A binder for this site on the IstB-like ATP binding protein from Alicyclobacillus macrosporangiidus had to meet two kinds of chemistry at once. The largely helical surface mixed nonpolar side chains, such as M37, F40, I65 and F192, with charged ones, such as E33, R75, K188 and D196. Covering the first kind sheds water, while covering the second is costly without a polar partner.

Target sequence: MQAPQRCGASVRVVQTFTHNPRRLKGTVKLELEKSLMRSFSAGNWLNAHHNILITGPTGVGKSYIACALGNFACRQGRTTRYFRTSRIMSELAMARGDGSFQRVLSKLAKTEVLILDDFGLSPLTSNQCTDLMEVIDDRTNAVTIIASRLPIENWYATFEDPTTADAILDRLVHNAYKIRLTGESMRKIRGFLTEDSAETRE

Starting binder sequence: DISASMVYFFIGLLIQSAAWQAGLKKYGDPNDPGYKEYVKEVDKAFQDFVDEVIDIDPKDEKKIKRAARKFKRRIKRLNKKYLEQ

Backbone model:
Amino acid sequence: MQAPQRCGASVRVVQTFTHNPRRLKGTVKLELEKSLMRSFSAGNWLNAHHNILITGPTGVGKSYIACALGNFACRQGRTTRYFRTSRIMSELAMARGDGSFQRVLSKLAKTEVLILDDFGLSPLTSNQCTDLMEVIDDRTNAVTIIASRLPIENWYATFEDPTTADAILDRLVHNAYKIRLTGESMRKIRGFLTEDSAETRE
Amino acid sequence: DISASMVYFFIGLLIQSAAWQAGLKKYGDPNDPGYKEYVKEVDKAFQDFVDEVIDIDPKDEKKIKRAARKFKRRIKRLNKKYLEQ
């Protein structure tokens, strides 16, 4: 597994808004994909505060895509942070113990793009559910990118506290861009990226 | 299942991100004028690729793949110009 890209600050934000058609709920996959490509290329997803949920089987493609989106945000002058989910939960627990919890929450609330990788790999304890809710609750004007090997419909079962699970997932999933990768999709990505190594040598 | 258009779009994102990293390795400073010029050309190439893919029939995977190969070759030329000199 390759280390994710960390972002330094840089300061240009110029964007054009594109309307999302809210009236077309749960309908046209093709139009959603075109809207997503336009949004990612123009940066509209950053201004619209749409979360991005990337799911699919084990592999490095999800993390790579999440980090590429994070790198794009950094180049647009947006603050971006990457965590494996278990790491951020550990940091929050330590922050409660040393008195820095509110400072850490404030930093995460100000982070314009937060990437949580390996989401759902380990079940969340009741304390971790509470901590995650505090993070998500403060991020109404920010983008959270989730990468998970579990389908979204299986995320609920990874929370020990079902009431908190409902609240968190409602916030993450509402108006989110949902990207489901398959094993075939990931093989296509890998195959294309290595293709020139073979072809060029002939 | 995501479409072929989305698959190749993500391939483009990955190529773009790798190009940014290669440029930073070469130039060392994101404020270097050479790095800024390189990245501007990389970003333009990516945007041209996305604009092309959006207009291609999502079922025409061969045409989409051809657009992606064109983008990849354009990045190779930029790398030769900016990173190997």

The binder had 85 residues and three helices. Each round altered the parent sequence, meaning the best design up to that point. All structures and effects on binding were inferred from computer modelling, and none was measured.

## Round 1: S3K and A68L

Together, S3K and A68L were predicted to leave binding about the same, so the parent sequence stayed. In the binder's opening loop, S3 had hydrogen bonded to target E33, whereas lysine only rested against it. The pose shifted, and binder S5 picked up a hydrogen bond to E33, perhaps compensating. Leucine in helix 3 touched target F192, as alanine had.

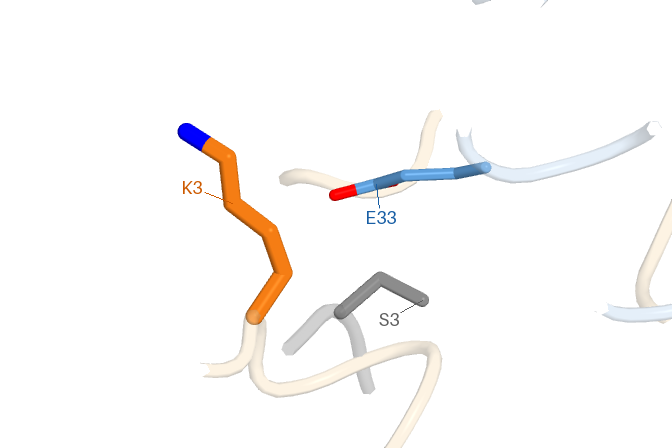
S3K beside target E33, with the old side chain in gray, the new one in orange and the target in blue. Only one of the repeated predictions is pictured each time, with dashes for its possible hydrogen bonds; the description keeps to bonds found in a majority of the models.

## Round 2: I15L and K72E

I15L with K72E was predicted to boost binding, and both entered the parent sequence. Leucine in helix 1 only grazed target F192 and L193, where isoleucine had packed against L193. Glutamate in helix 3 gave up the lysine's hydrogen bond to the F192 backbone, which binder R69 took over while losing its salt bridge to target E199. These exchanges offered no clear explanation for the gain.

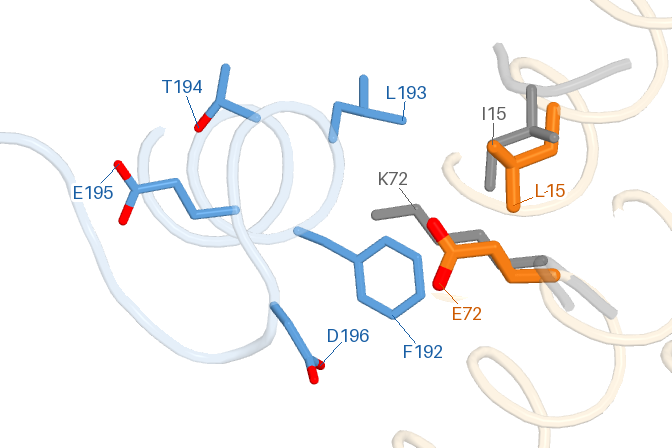
K72E and I15L with target F192, L193, E195 and D196.

## Round 3: V39W and E61W

The model predicted that V39W and E61W would diminish binding, and neither was kept. Tryptophan in helix 2 lay against target R75, as valine had. In helix 3, however, tryptophan could not replace the salt bridge from E61 to target K188, and binder V7 also lost touch with S185 and K188. The added bulk apparently did not repay these losses.

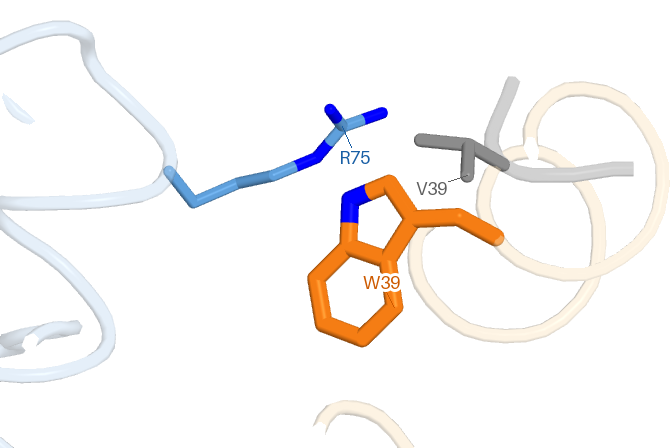
V39W beside target R75.

## Round 4: L14R and Q47N

L14R and Q47N were set aside after being predicted to diminish binding. Arginine in helix 1 kept the leucine's contact with target Y64, hydrogen bonded to its backbone and reached target A68. Farther along, though, binder S17 and W20 lost their hold on target N71, suggesting that the long, charged side chain unsettled the helix's fit. Asparagine in helix 2 lost a faint contact with target S41.

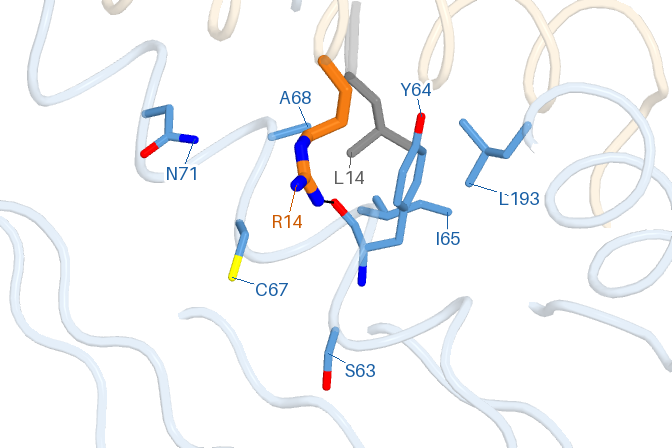
L14R among target Y64, I65, A68 and N71.

## Round 5: L15I, S17N and Y35F

Predicted binding hardly moved with L15I, S17N and Y35F, and the parent sequence stood. Isoleucine restored packing on target L193. Asparagine in helix 1 preserved the serine's hydrogen bond to target N71, so either small polar residue seemed able to serve there. Phenylalanine lost only the tyrosine's glancing contact with target R75.

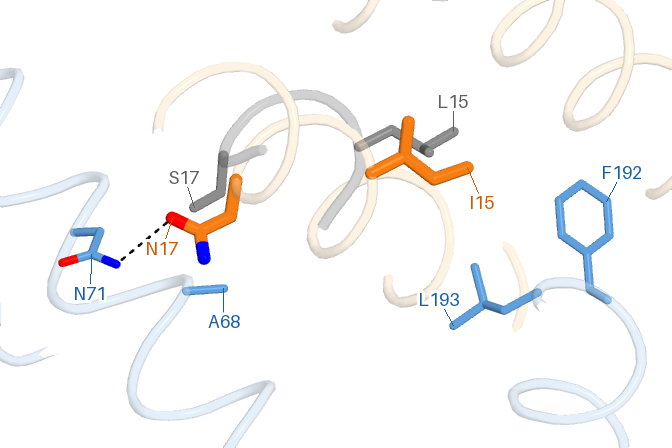
S17N and L15I with target A68, N71, F192 and L193.

## Round 6: M6L, F46L and R69H

The combination of M6L, F46L and R69H was predicted to diminish binding and was dropped. Leucine in helix 1 kept the methionine's contacts with target E33, L36 and M37, but leucine in helix 2 scarcely reached S41, which F46 had covered. Histidine in helix 3 still touched target F192 but lacked the arginine's hydrogen bond to its backbone. Shorter reach at binder positions 46 and 69 may have been the cost.

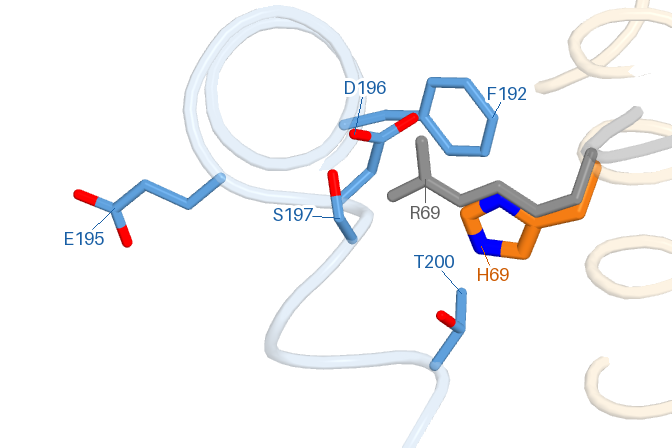
R69H near target F192, E195 and D196.

## Round 7: F10E and R69P

F10E and R69P were predicted to diminish binding sharply and were discarded. The model could not place this variant reliably, so its contacts were unknown. Binder F10 had sat against target F40, I65 and I179, a nonpolar setting ill suited to a carboxylate. Proline removed the arginine that bonded to target F192 and could also have distorted helix 3. Either change might have sufficed.

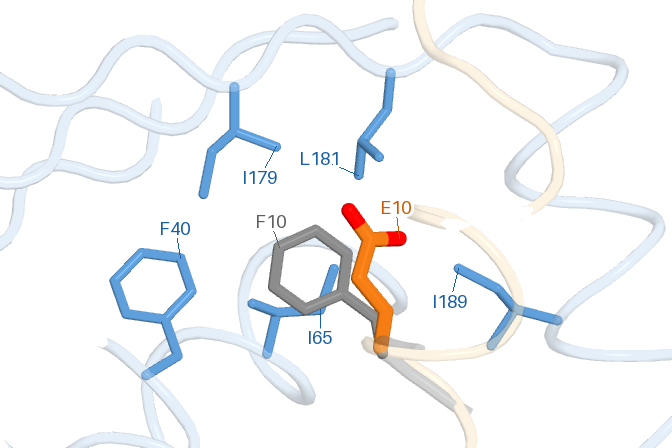
F10E laid onto the earlier design's pose, near target F40, I65 and I179.

## Round 8: F10L and V39T

A boost in binding was predicted for F10L with V39T, which became the parent sequence. Leucine gave up target F40 but kept I65 and I179, while binder L14 gained contact with I65 and the opening loop added backbone hydrogen bonds to target K29 and E33. A smaller nonpolar residue may have let helix 1 settle better. Threonine lay against target R75 as valine had, and its share of the gain was unresolved.

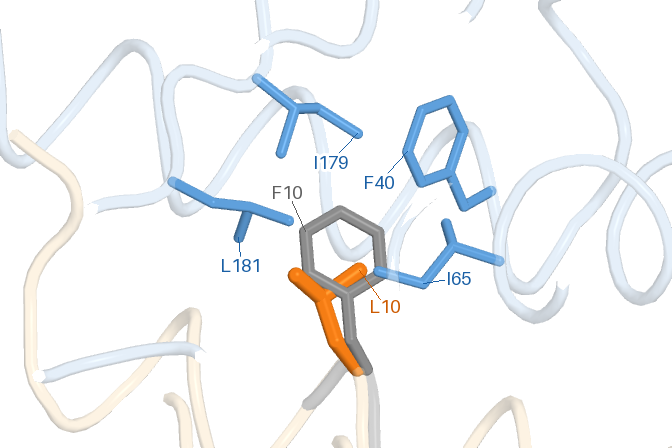
F10L with target F40, I65, I179 and L181.

## Round 9: S5M, M6N and R66T

With S5M, M6N and R66T, binding was predicted to diminish greatly, and the parent sequence stayed. Binder M6 had spanned target E33, L36 and M37, but the shorter, polar asparagine reached only L36. The opening loop also lost backbone hydrogen bonds to target K29 and E33. Methionine at position 5 packed on M37 more fully than serine had, apparently without compensating. Neither residue at position 66 made lasting contact.

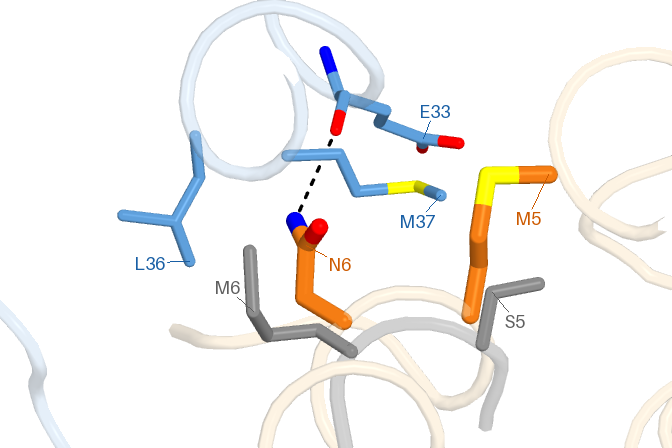
M6N and S5M with target E33, L36 and M37.

## Round 10: I11E, E61Q and E72Q

I11E, E61Q and E72Q were predicted to diminish binding and were not carried forward. Binder I11 had nestled against target I189 and F192, whereas glutamate found no stable partner and the pose shifted. A charge on this nonpolar face was a plausible cause. The glutamines also lost a salt bridge to target K188 and a hydrogen bond to S197, respectively.

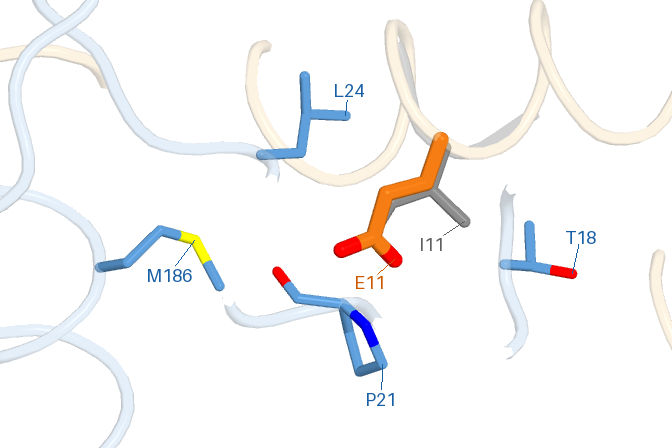
I11E with the old binder laid onto the new pose, showing target T18, P21, L24 and M186.

## Round 11: D1S and E72K

Pairing D1S with E72K was predicted to diminish binding, so the parent sequence was retained. Serine kept the N-terminal backbone hydrogen bond to target K29 but lost contact with T182. Lysine traded the glutamate's bond to target S197 for a salt bridge to D196 and bonds to the F192 and L193 backbone. Meanwhile, binder R69 lost its own bond to F192, and F46 left target S41. As in round 2, K72 and R69 appeared to compete for one backbone site.

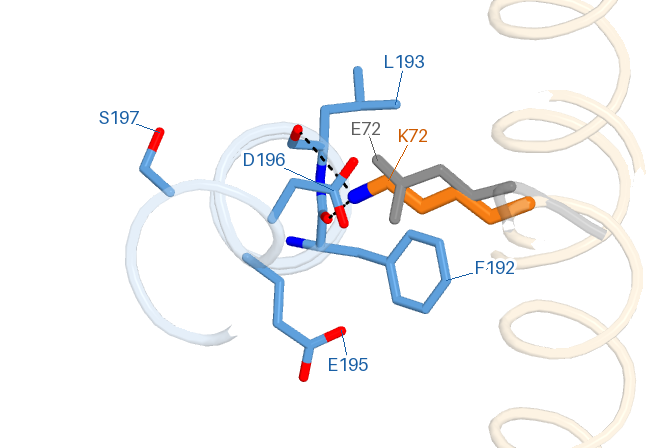
E72K with target F192, L193, D196 and S197.

## Round 12: V7Q, A68D and R69N

The changes V7Q, A68D and R69N were predicted to diminish binding and were left behind. Glutamine in helix 1 kept target S185 but lost K188. In helix 3, aspartate and asparagine both lost target F192, and the arginine's salt bridge to E195 vanished. Binder Y8 and K65 left F192 too, so uncovering this aromatic ring probably contributed.

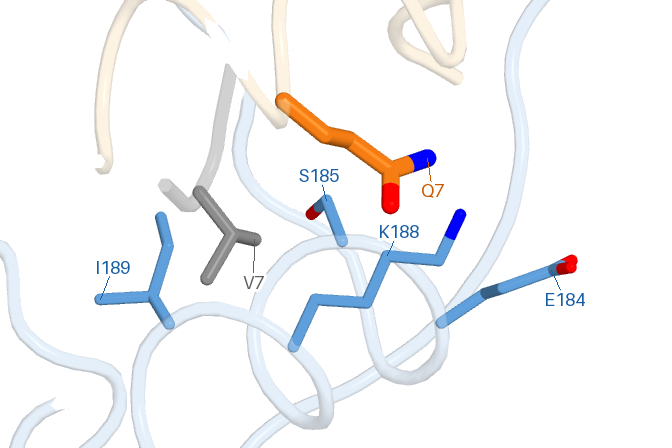
V7Q near target E184, S185, K188 and I189.

## Round 13: D1F and D43A

For D1F with D43A, the prediction was greatly diminished binding, and neither was adopted. Phenylalanine retained the aspartate's contacts with target K29 and T182. Alanine in helix 2 erased the salt bridge to target R75. That lost charge pair was the likelier cause, although the two changes were not tested separately.

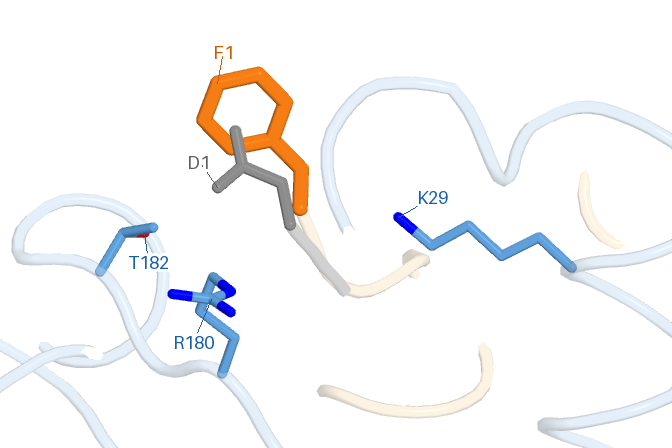
D1F with target K29, R180 and T182.

## Round 14: D1S, S5N and Q16R

D1S, S5N and Q16R were predicted to boost binding and joined the parent sequence. Serine again kept the backbone bond to target K29, and asparagine brushed M37 as S5 had. Arginine in helix 1 lightly touched target F40, S41 and F72, where glutamine had made no lasting contact, and binder D55 gained a salt bridge to target K34. Since D1S had also appeared in round 11, its effect could not be read apart from its companions.

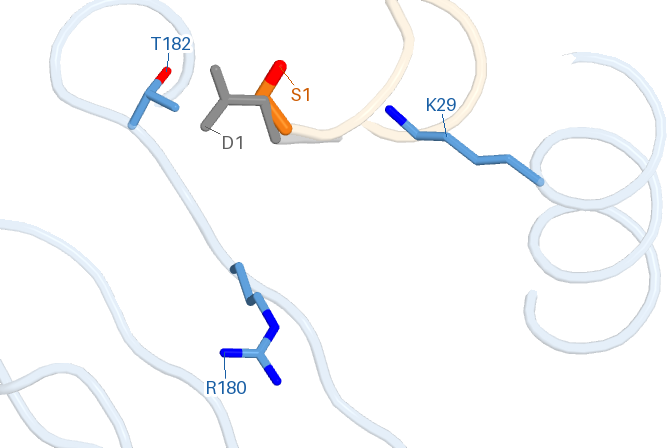
D1S with target K29, R180 and T182.

## Round 15: S3V and L14H

Binding was predicted to diminish steeply with S3V and L14H, and the parent sequence stayed. Valine lacked the serine's hydroxyl, and both hydrogen bonds to target E33 disappeared. Histidine kept target Y64 but exchanged I65 for L193, while binder M6 and V7 lost E33 and K188, respectively. A polar ring may have suited this patch poorly, echoing the arginine in round 4.

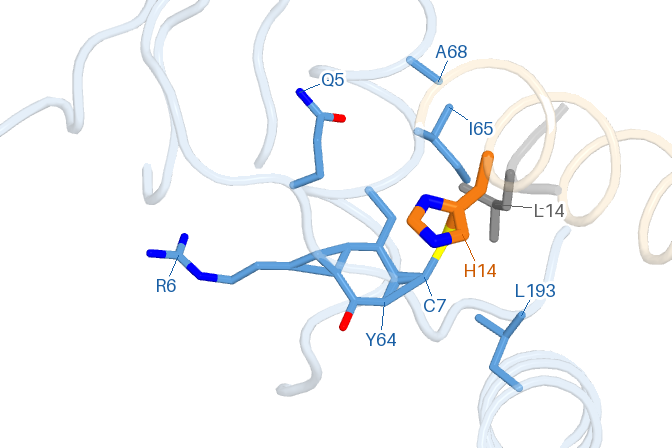
L14H with target Y64, I65, A68 and L193.

## Round 16: I11T and Q21E

I11T and Q21E made little difference to predicted binding and were not kept. Threonine, branched like isoleucine, stayed against target F192 and touched L193 in place of I189. Glutamate turned a faint contact with target N71 into a hydrogen bond. Position 11 thus seemed to tolerate a small, uncharged polar residue, unless that bond masked a cost.

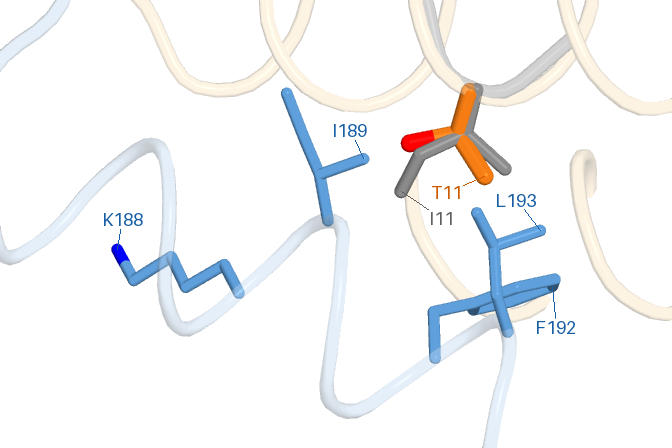
I11T among target K188, I189, F192 and L193.

## Round 17: L14M and E61Q

L14M with E61Q was predicted to leave binding essentially unchanged, and the parent sequence remained. Methionine, flexible and nonpolar, covered target Y64 and I65 as leucine had. Glutamine replaced the salt bridge to target K188 with a hydrogen bond, suggesting that a neutral polar partner could suffice and strengthening the suspicion against I11E in round 10.

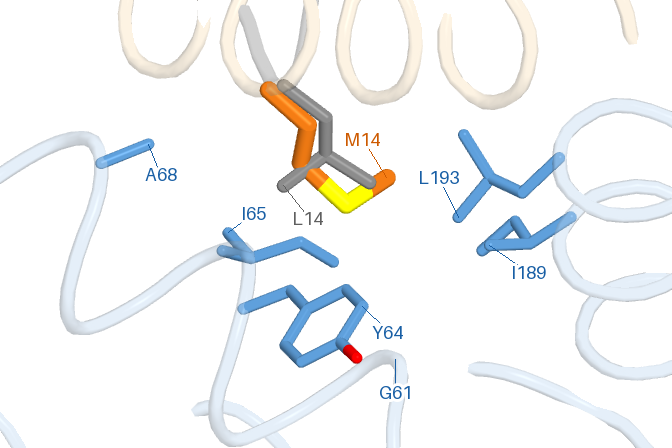
L14M with target Y64, I65, A68 and I189.

## Round 18: Y8L and Q47M

Y8L and Q47M were predicted to diminish binding and were not adopted. Binder Y8 had leaned on target F192, but leucine did not hold that contact. Binder A68 and R69 also stopped packing on F192, and K65 lost its salt bridge to target E195. Methionine's fuller contact with target S41 apparently could not offset this loosening.

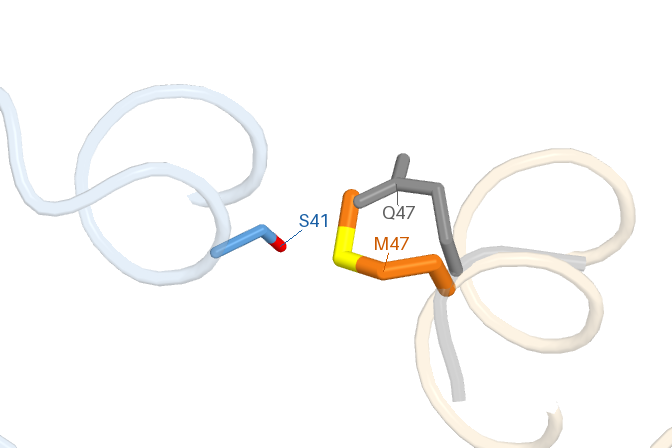
Q47M beside target S41.

## The resulting design

The best design came from round 14 and was predicted to bind far better than the start, with a confidently modelled interface. It carried D1S, S5N, F10L, I15L, Q16R, V39T and K72E.

Final binder sequence: SISANMVYFLIGLLLRSAAWQAGLKKYGDPNDPGYKEYTKEVDKAFQDFVDEVIDIDPKDEKKIKRAARKFERRIKRLNKKYLEQ

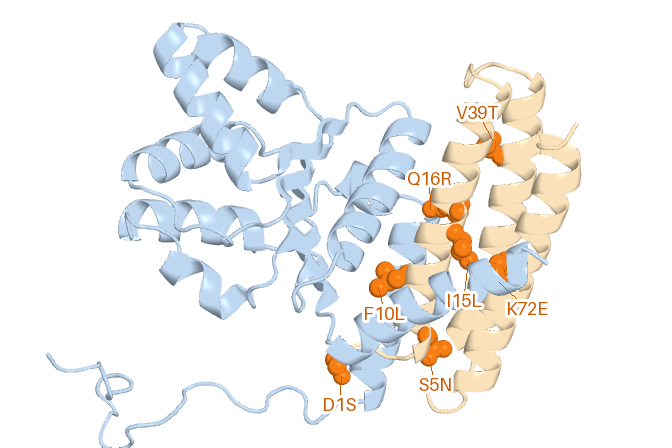
The whole final complex, with the target in pale blue, the binder in pale orange and side chains that differ from the start as orange spheres.

Because changes came in groups, each positional preference remained an inference. The predictions favored a largely nonpolar face on binder helix 1: methionine at 6 against target L36 and M37, leucine at 10 against I65 and I179, an uncharged residue at 11 against F192, and leucine or methionine at 14 against Y64 and I65. They also favored surrounding target F192 with binder Y8, A68 and R69, with glutamate rather than lysine at 72.

Around that core, the favored binder residues were polar: serine at 3 for target E33, serine or asparagine at 17 for N71, aspartate at 43 for R75, and glutamate or glutamine at 61 for K188. The predictions argued against charges at binder positions 10, 11 and 14, asparagine at 6, histidine at 14, proline within helix 3, and changes that uncovered target F192 or deprived R75 of its acidic partner.